# Nanobody replacements against a Rhipicephalus salivary lipocalin

The target is a putative group I salivary lipocalin from Rhipicephalus.

Target sequence: MRAEALFVVFVFFVDVRGAPLKDLIDALNTTRPIWLYKQSYEHSPEAVGRTCVYWNKKDLSSSSYVFDYTFKQKGHYHTDQKTQAELSNMSGAGIMDVTYKREKVEPTQVYYTLDKWSPNEKCFILTRNVNGYYACDLYVWDENAKPGAHGTCDARYKEICGEGPTVFSEDECK

Starting nanobody, numbered sequentially along the chain: DVQLQASGGGSVQAGGSLRLSCVASQNILLFEWLGWYRQVPGSQRERVALILGGLTGYAGSVEGRFTISRDNAKNSIYLQMNNLKPEDSAVYYCRAGSGKSYWGQGTQVTVSS

This is the structural model for those sequences.
Amino acid sequence: MRAEALFVVFVFFVDVRGAPLKDLIDALNTTRPIWLYKQSYEHSPEAVGRTCVYWNKKDLSSSSYVFDYTFKQKGHYHTDQKTQAELSNMSGAGIMDVTYKREKVEPTQVYYTLDKWSPNEKCFILTRNVNGYYACDLYVWDENAKPGAHGTCDARYKEICGEGPTVFSEDECK
Amino acid sequence: DVQLQASGGGSVQAGGSLRLSCVASQNILLFEWLGWYRQVPGSQRERVALILGGLTGYAGSVEGRFTISRDNAKNSIYLQMNNLKPEDSAVYYCRAGSGKSYWGQGTQVTVSS
Repeated sequence: MRAEALFVVFVFFVDVRGAPLKDLIDALNTTRPIWLYKQSYEHSPEAVGRTCVYWNKKDLSSSSYVFDYTFKQKGHYHTDQKTQAELSNMSGAGIMDVTYKREKVEPTQVYYTLDKWSPNEKCFILTRNVNGYYACDLYVWDENAKPGAHGTCDARYKEICGEGPTVFSEDECK
Repeated sequence: DVQLQASGGGSVQAGGSLRLSCVASQNILLFEWLGWYRQVPGSQRERVALILGGLTGYAGSVEGRFTISRDNAKNSIYLQMNNLKPEDSAVYYCRAGSGKSYWGQGTQVTVSS
């Protein structure tokens, strides 16, 4: 379906404009961890049960983001070093396409659209299109990864994606 | 397993047009994104067009001249290339993905002065 058809049905809940590339670059520009705080969808079977997911920036430009991708699964931390992402502007929206490494298989390519960056709360929302449905990740900078510190991102997340599993806790991930 | 079959390449004079086609072995509605890439020898593949949900987008070098589209009934993705320039000469690849991604085989486009 084209964006025009979606405007009739989803114009107030699915922001087809997205936030601009400048906001995406700003959202990624930290040397401290960026935590995956909430996620509205179940990932692939091999990713089930991942918690304490975070990114550490290794390089950032107007067109490129390189980061270490770390997660906890079955009590163990795993890090994929130098995960590559391309940043671009498409129709006014900031797009991040990430190539996730996978052992023994072809890498997984995921395209995200930036929905929201809150510079005051240090939080942002990335969206995907999963089988025709919007799906959300809520990311929070390390210094704000706690309850009550990202209320506008929490509200926006609930508005567009509803509830989803929390994949971060201070007790487990500290 | 998913297969993508690209076709429609050829030789054309500058200012001419070509239409590339890519047929998928599965329902293209199951892909999160669909795209066209090109590669000049000695360079990395460059994304020239993308369908991502309800958005379409183009590299700046082709915007206004190229149009990506799809025909869901034919499981096909198209790239209409108008006002071609010699710098558009490349091997063109379709690509699609939903987590995993798949490449079509290349189709050569050659634009002469």

All structures and binding outcomes here are computed predictions, not measurements.

## Step 1: L50Y

The binder's L50, in CDR2, rests against target M90 and Y111. Suppose L50Y were present. Would the nanobody become a poorer binder?

Yes, a far poorer one, according to the prediction. The variant cannot be placed reliably on the target, perhaps because tyrosine's ring is too large for the space leucine fills. The starting design remains the running best.

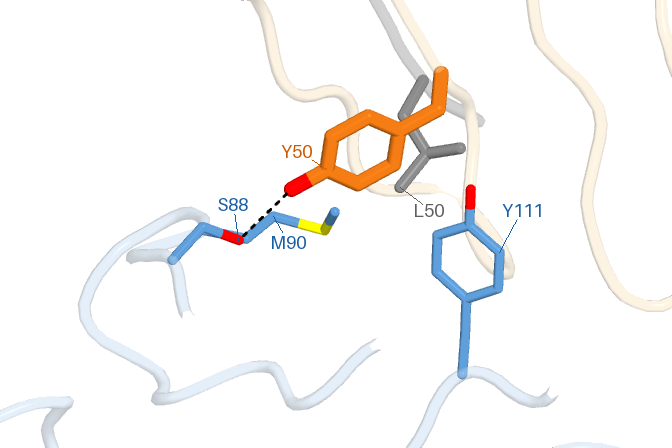
L50Y beside target S88, M90 and Y111, with the old side chain in gray, the new one in orange and target residues in blue. Each close-up shows one of several predicted models, with close polar atoms joined by dashes; the text goes by what most predictions agree on, which may be fewer bonds.

## Step 2: S101T

In the binder's CDR3, S101 only grazes target Q109. How would you describe the impact of S101T on binding?

Negligible, the prediction suggests. Threonine packs against Q109, while binder W33 loses its contact with that residue and binder Y58 gains backbone hydrogen bonds with target S91. These shifts may offset one another, and the replacement is not kept.

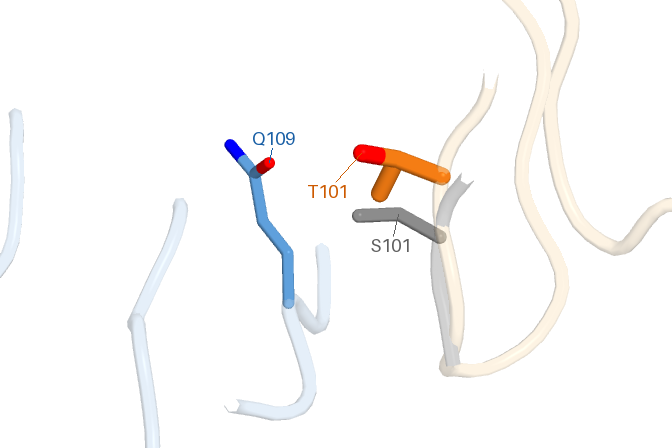
S101T beside target Q109.

## Step 3: L52F

The binder's L52, in CDR2, leans on target Y111. Is there any binding benefit from L52F?

None: it is a large predicted liability. No dependable bound arrangement emerges. Both side chains are hydrophobic, so the likely trouble is the size and rigidity of the ring. Leucine stays.

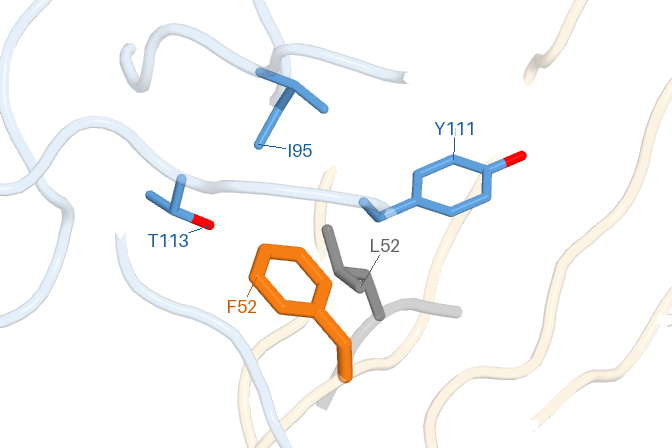
L52F with target I95, Y111 and T113.

## Step 4: W33A

In the binder's CDR1, W33 lies against target Q109 and Y111. Is the nanobody a worse binder after W33A than the running best is?

No, it is predicted to bind better. Alanine still touches Y111. Binder L50 gains contact with target I95, and binder Y58 forms backbone hydrogen bonds with target S91. Meanwhile, target Y111 loses its packing with L50 and its hydrogen bond with binder Y37. Removing the bulky indole may let the nanobody settle differently against the target's strands. W33A joins the running best.

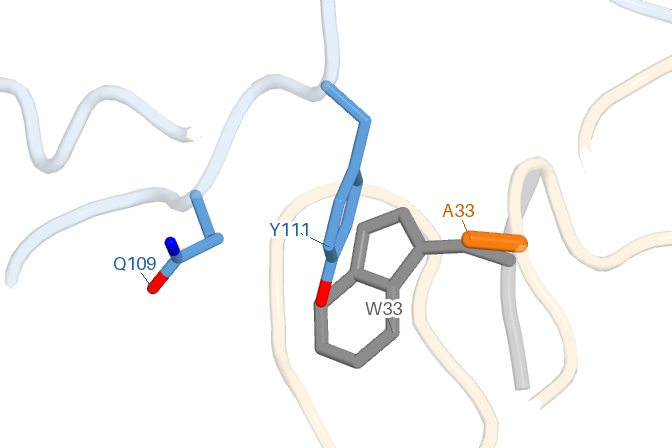
W33A with target Q109 and Y111.

## Step 5: G99E

The binder's G99, in CDR3, shares a backbone-to-backbone hydrogen bond with target Q109. Would G99E hurt how the nanobody sticks to the target?

Yes, it is predicted to hurt badly. The modelled complex is too uncertain to yield contacts. A long, charged side chain is probably hard to accommodate where the two backbones meet, and the replacement is dropped.

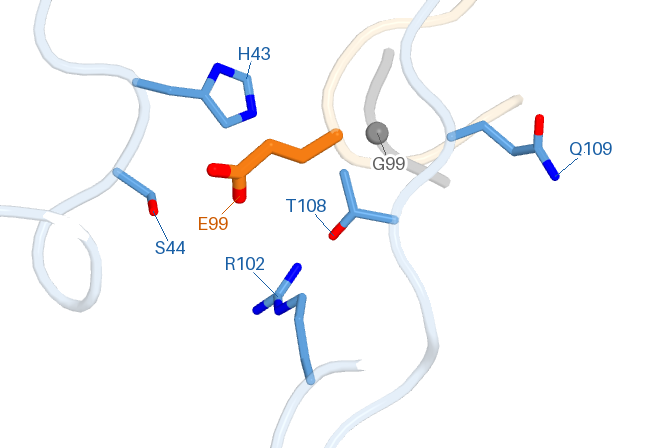
G99E with target H43, S44, R102, T108 and Q109.

## Step 6: G99L

Binder G99 holds target Q109 through its main chain alone. Suppose G99L were present. Would this make a poorer binder?

Yes, a much poorer one is predicted, with no trustworthy placement on the target. Leucine is uncharged, so charge alone cannot account for both results here, and bulk near the paired backbones is a plausible shared cause. Glycine stays.

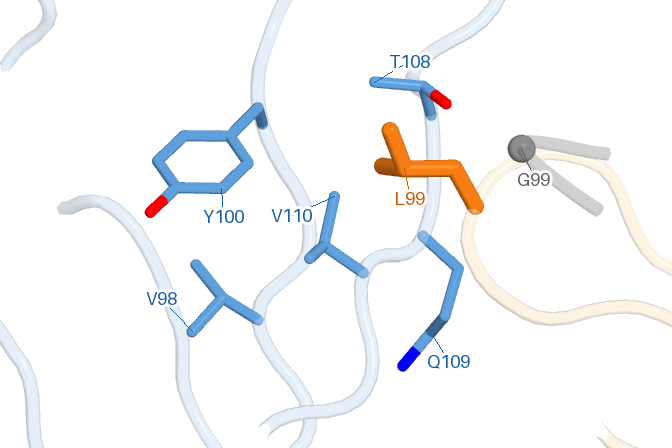
G99L laid onto the earlier design's pose, with target V98, Y100, T108, Q109 and V110.

## Step 7: K100T

In the binder's CDR3, K100 forms a salt bridge with target E106. How would you describe the impact of K100T on binding?

Negative, by the prediction. Threonine merely brushes target R102 and T108, and binder L50 loses contact with target I95. A short, neutral side chain cannot replace lysine's charge pairing with the acidic loop residue, which probably explains the decline. Lysine is retained.

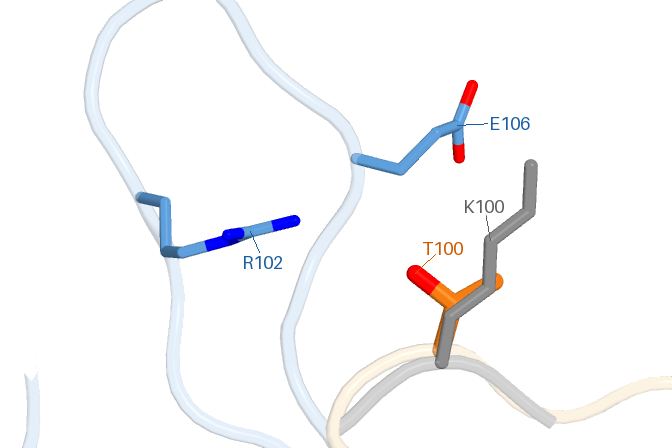
K100T with target R102 and E106.

## Step 8: E32T

The binder's E32, in CDR1, makes a salt bridge with target R128 and rests against N129. Is there any binding benefit from E32T?

None, and the predicted cost is large. The nanobody no longer finds a well-defined position. Threonine lacks glutamate's charge and reach, suggesting that the link to R128 is an important anchor. The running best is unchanged.

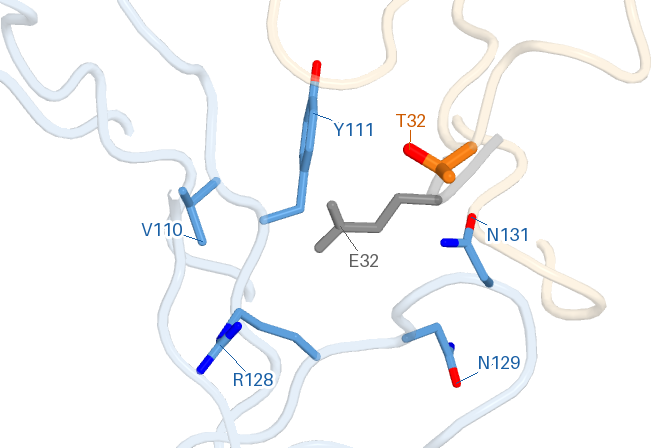
E32T with target V110, Y111, R128, N129 and N131.

## Step 9: L29A

Also in the binder's CDR1, L29 has no consistent contact with the target. Is the nanobody a worse binder after L29A than the running best is?

No, it is expected to bind about the same. Alanine makes no lasting contact either, so this side chain seems to contribute little to the interface. The replacement is not carried forward.

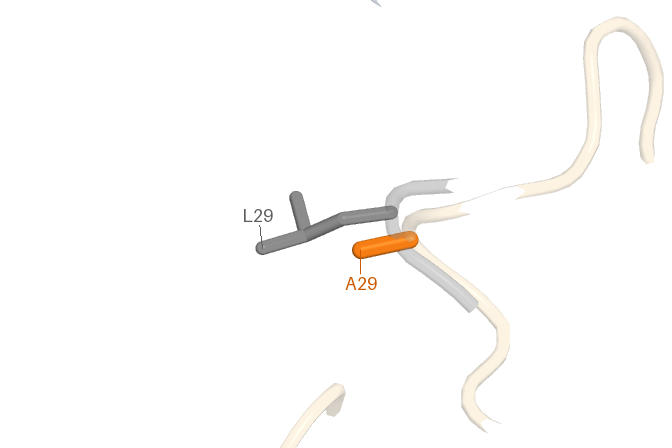
L29A, with no target residue near enough to be drawn.

## Step 10: E32L

Binder E32 pairs with the positive charge of target R128 and touches N129. Would E32L hurt how the nanobody sticks?

Yes, severe harm is predicted, and no reliable complex results. Leucine is closer to glutamate in size than threonine is, but it cannot form the salt bridge either. Together, the two results point to a need for negative charge. Glutamate stays.

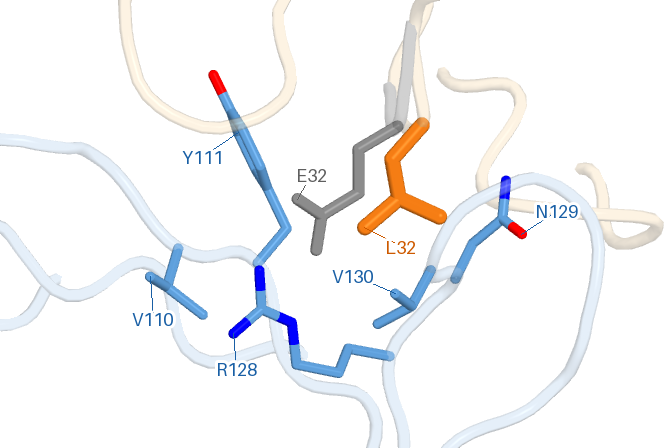
E32L laid onto the earlier design's pose, with target V110, Y111, R128, N129 and V130.

## Step 11: Y58W

The binder's Y58, in CDR2, uses its backbone to hydrogen-bond with target S91. Suppose Y58W were present. Would the nanobody become a poorer binder?

Yes, a poorer one is expected. Tryptophan packs against S91 in place of those bonds. The backbone of binder T56 gains a hydrogen bond to S91, but binder E63 loses its own. Binder R47 and L50 also lose their packing with target M90 and I95, respectively. The larger ring may push this region out of alignment, and the replacement is dropped.

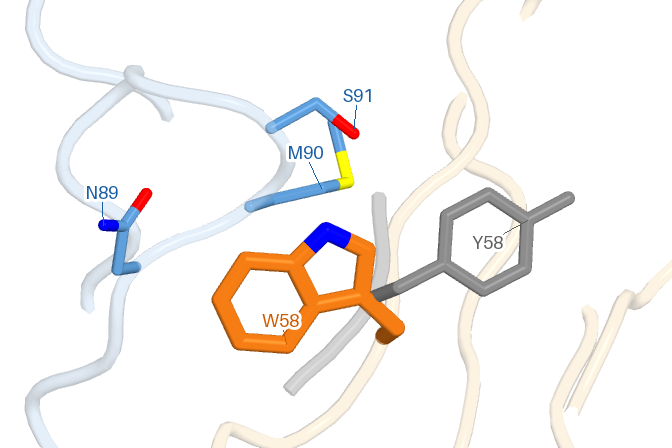
Y58W with target N89, M90 and S91.

## Step 12: G99D

Binder G99 still pairs its backbone with that of target Q109. How would you describe the impact of G99D on binding?

Negative, as modelled. Aspartate only skims target T108 and Q109, and the backbone hydrogen bond disappears, although binder R95 gains contact with Q109. A carboxylate so near the main chain may disturb the pairing. Glycine is retained.

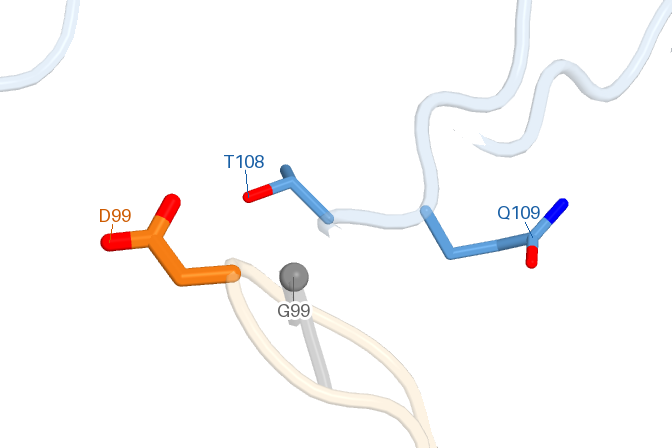
G99D with target T108 and Q109.

## Step 13: G99A

Binder G99 bonds to the backbone of target Q109, and G99A adds a methyl group at that spot. Is there any binding benefit?

Neither benefit nor harm is predicted. Alanine preserves the backbone bond, while binder R95 stops packing against target Y111. There seems to be room for a methyl group, but nothing for it to gain. The running best keeps glycine.

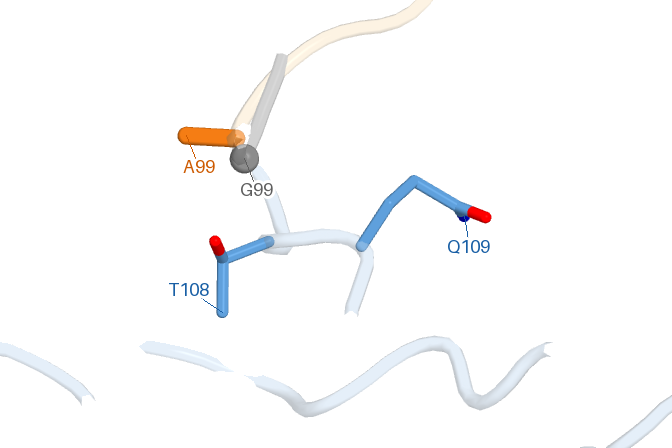
G99A with target T108 and Q109.

## Step 14: G99Q

G99Q puts a long, neutral side chain where the binder's glycine hydrogen-bonds to target Q109. Is this a worse binder than the running best?

Yes, it is predicted to bind worse. Glutamine keeps the backbone bond and adds contact with target T108, so the contacts do not explain the loss. Every replacement tried here that is larger than alanine fares worse, which suggests a size limit. Glycine stays.

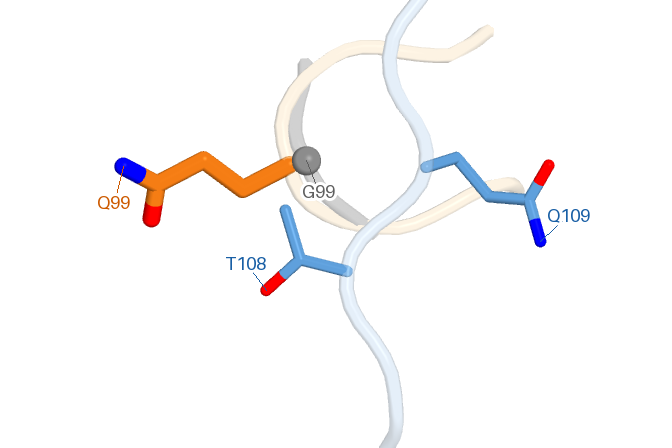
G99Q with target T108 and Q109.

## Step 15: G54H

The binder's G54, in CDR2, makes no stable contact with the target. Would G54H hurt how the nanobody sticks?

No, it is actually predicted to help. Histidine reaches target Y134, although binder R95 loses its packing with target Y111. Ring-against-ring contact probably extends the interface to a surface that glycine cannot reach. G54H joins W33A in the running best.

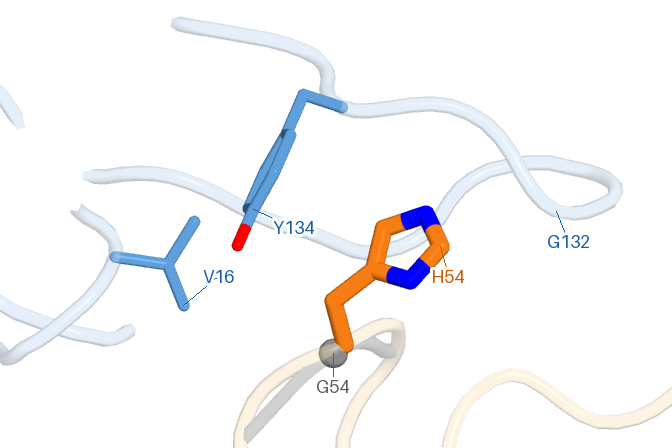
G54H with target V16, G132 and Y134.

## Step 16: G57H

The binder's G57, also in CDR2, lightly brushes target M90 and S91. Suppose G57H were present. Would the nanobody become a poorer binder?

Yes, a far poorer one in the prediction. The new histidine presses against target M90 and I95, and binder L55 meets target V16. However, binder H54 loses target Y134, and binder E32 stops packing against target Y111. A ring in this narrow gap may lever other parts of the binder out of place. The replacement is dropped.

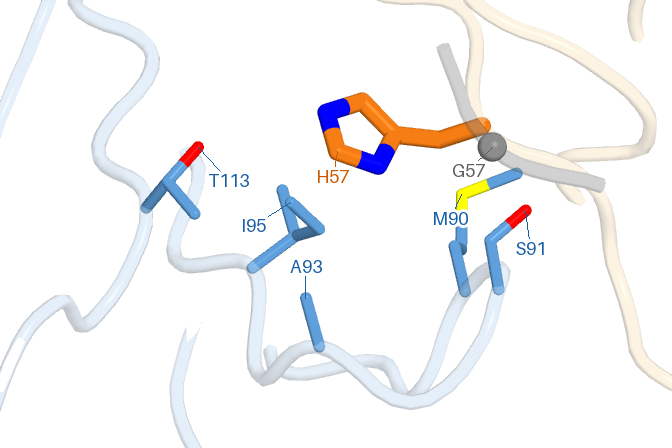
G57H with target M90, S91, A93, I95 and T113.

## Step 17: A33F

The binder's A33, in CDR1, sits against target Y111. How would you describe the impact of A33F on binding?

Negligible, as computed. Phenylalanine also contacts Y111, while binder E32 loses its backbone hydrogen bond to target N129. The site appears to accept a single ring more readily than tryptophan's double ring, without rewarding the extra surface. Alanine stays.

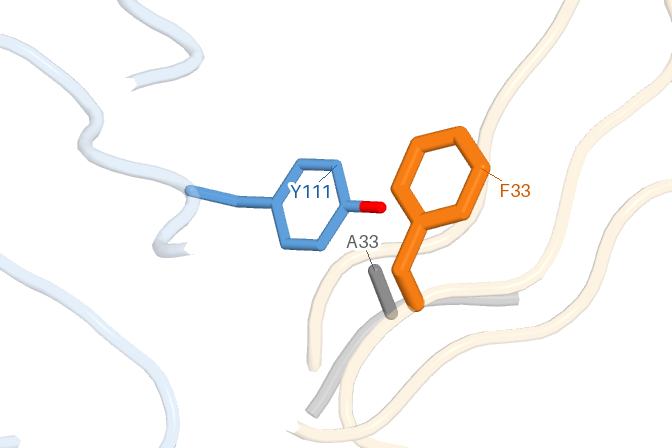
A33F beside target Y111.

## The resulting design

The best design overall carries W33A and G54H. It is predicted to bind far better than the starting nanobody, with moderate confidence in the modelled interface.

Final sequence: DVQLQASGGGSVQAGGSLRLSCVASQNILLFEALGWYRQVPGSQRERVALILGHLTGYAGSVEGRFTISRDNAKNSIYLQMNNLKPEDSAVYYCRAGSGKSYWGQGTQVTVSS

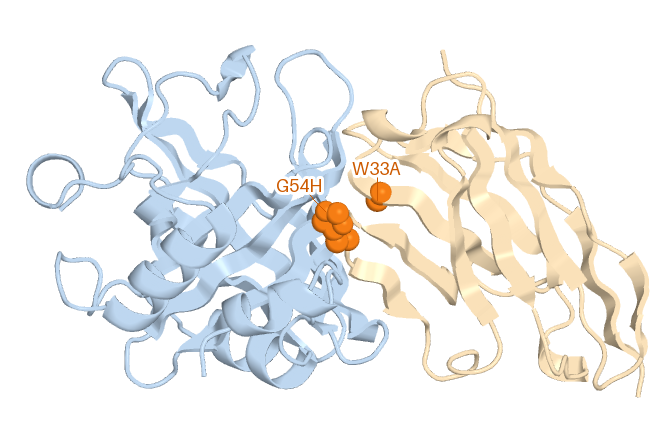
The whole final complex, with the target in pale blue, the binder in pale orange and the side chains that differ from the start as orange spheres.

## What this target wants from a binder

The predictions favor modestly sized hydrophobic side chains against the target's strands. Binder L50 meets target M90 and I95, while binder A33 and L52 meet target Y111. At binder position 33, alanine beats tryptophan, and phenylalanine does about as well as alanine. Added bulk pays at position 54, where histidine reaches target Y134.

They also favor complementary charges: glutamate at binder position 32 for target R128, and lysine over threonine at position 100, possibly for its ability to reach target E106. In the binder's framework, R47 forms a salt bridge with target D97 and E63 hydrogen-bonds to target S91, though no step tests either.

Backbone pairing appears to matter too. Tyrosine at binder position 58 preserves it with target S91, and glycine or alanine at position 99 best suits the pairing with target Q109.

The predictions argue against tyrosine at binder position 50, phenylalanine at 52, histidine at 57, tryptophan at 58, side chains larger than alanine at 99, and loss of charge at 32 or 100. A new contact seems worthwhile only when the main existing ones survive it.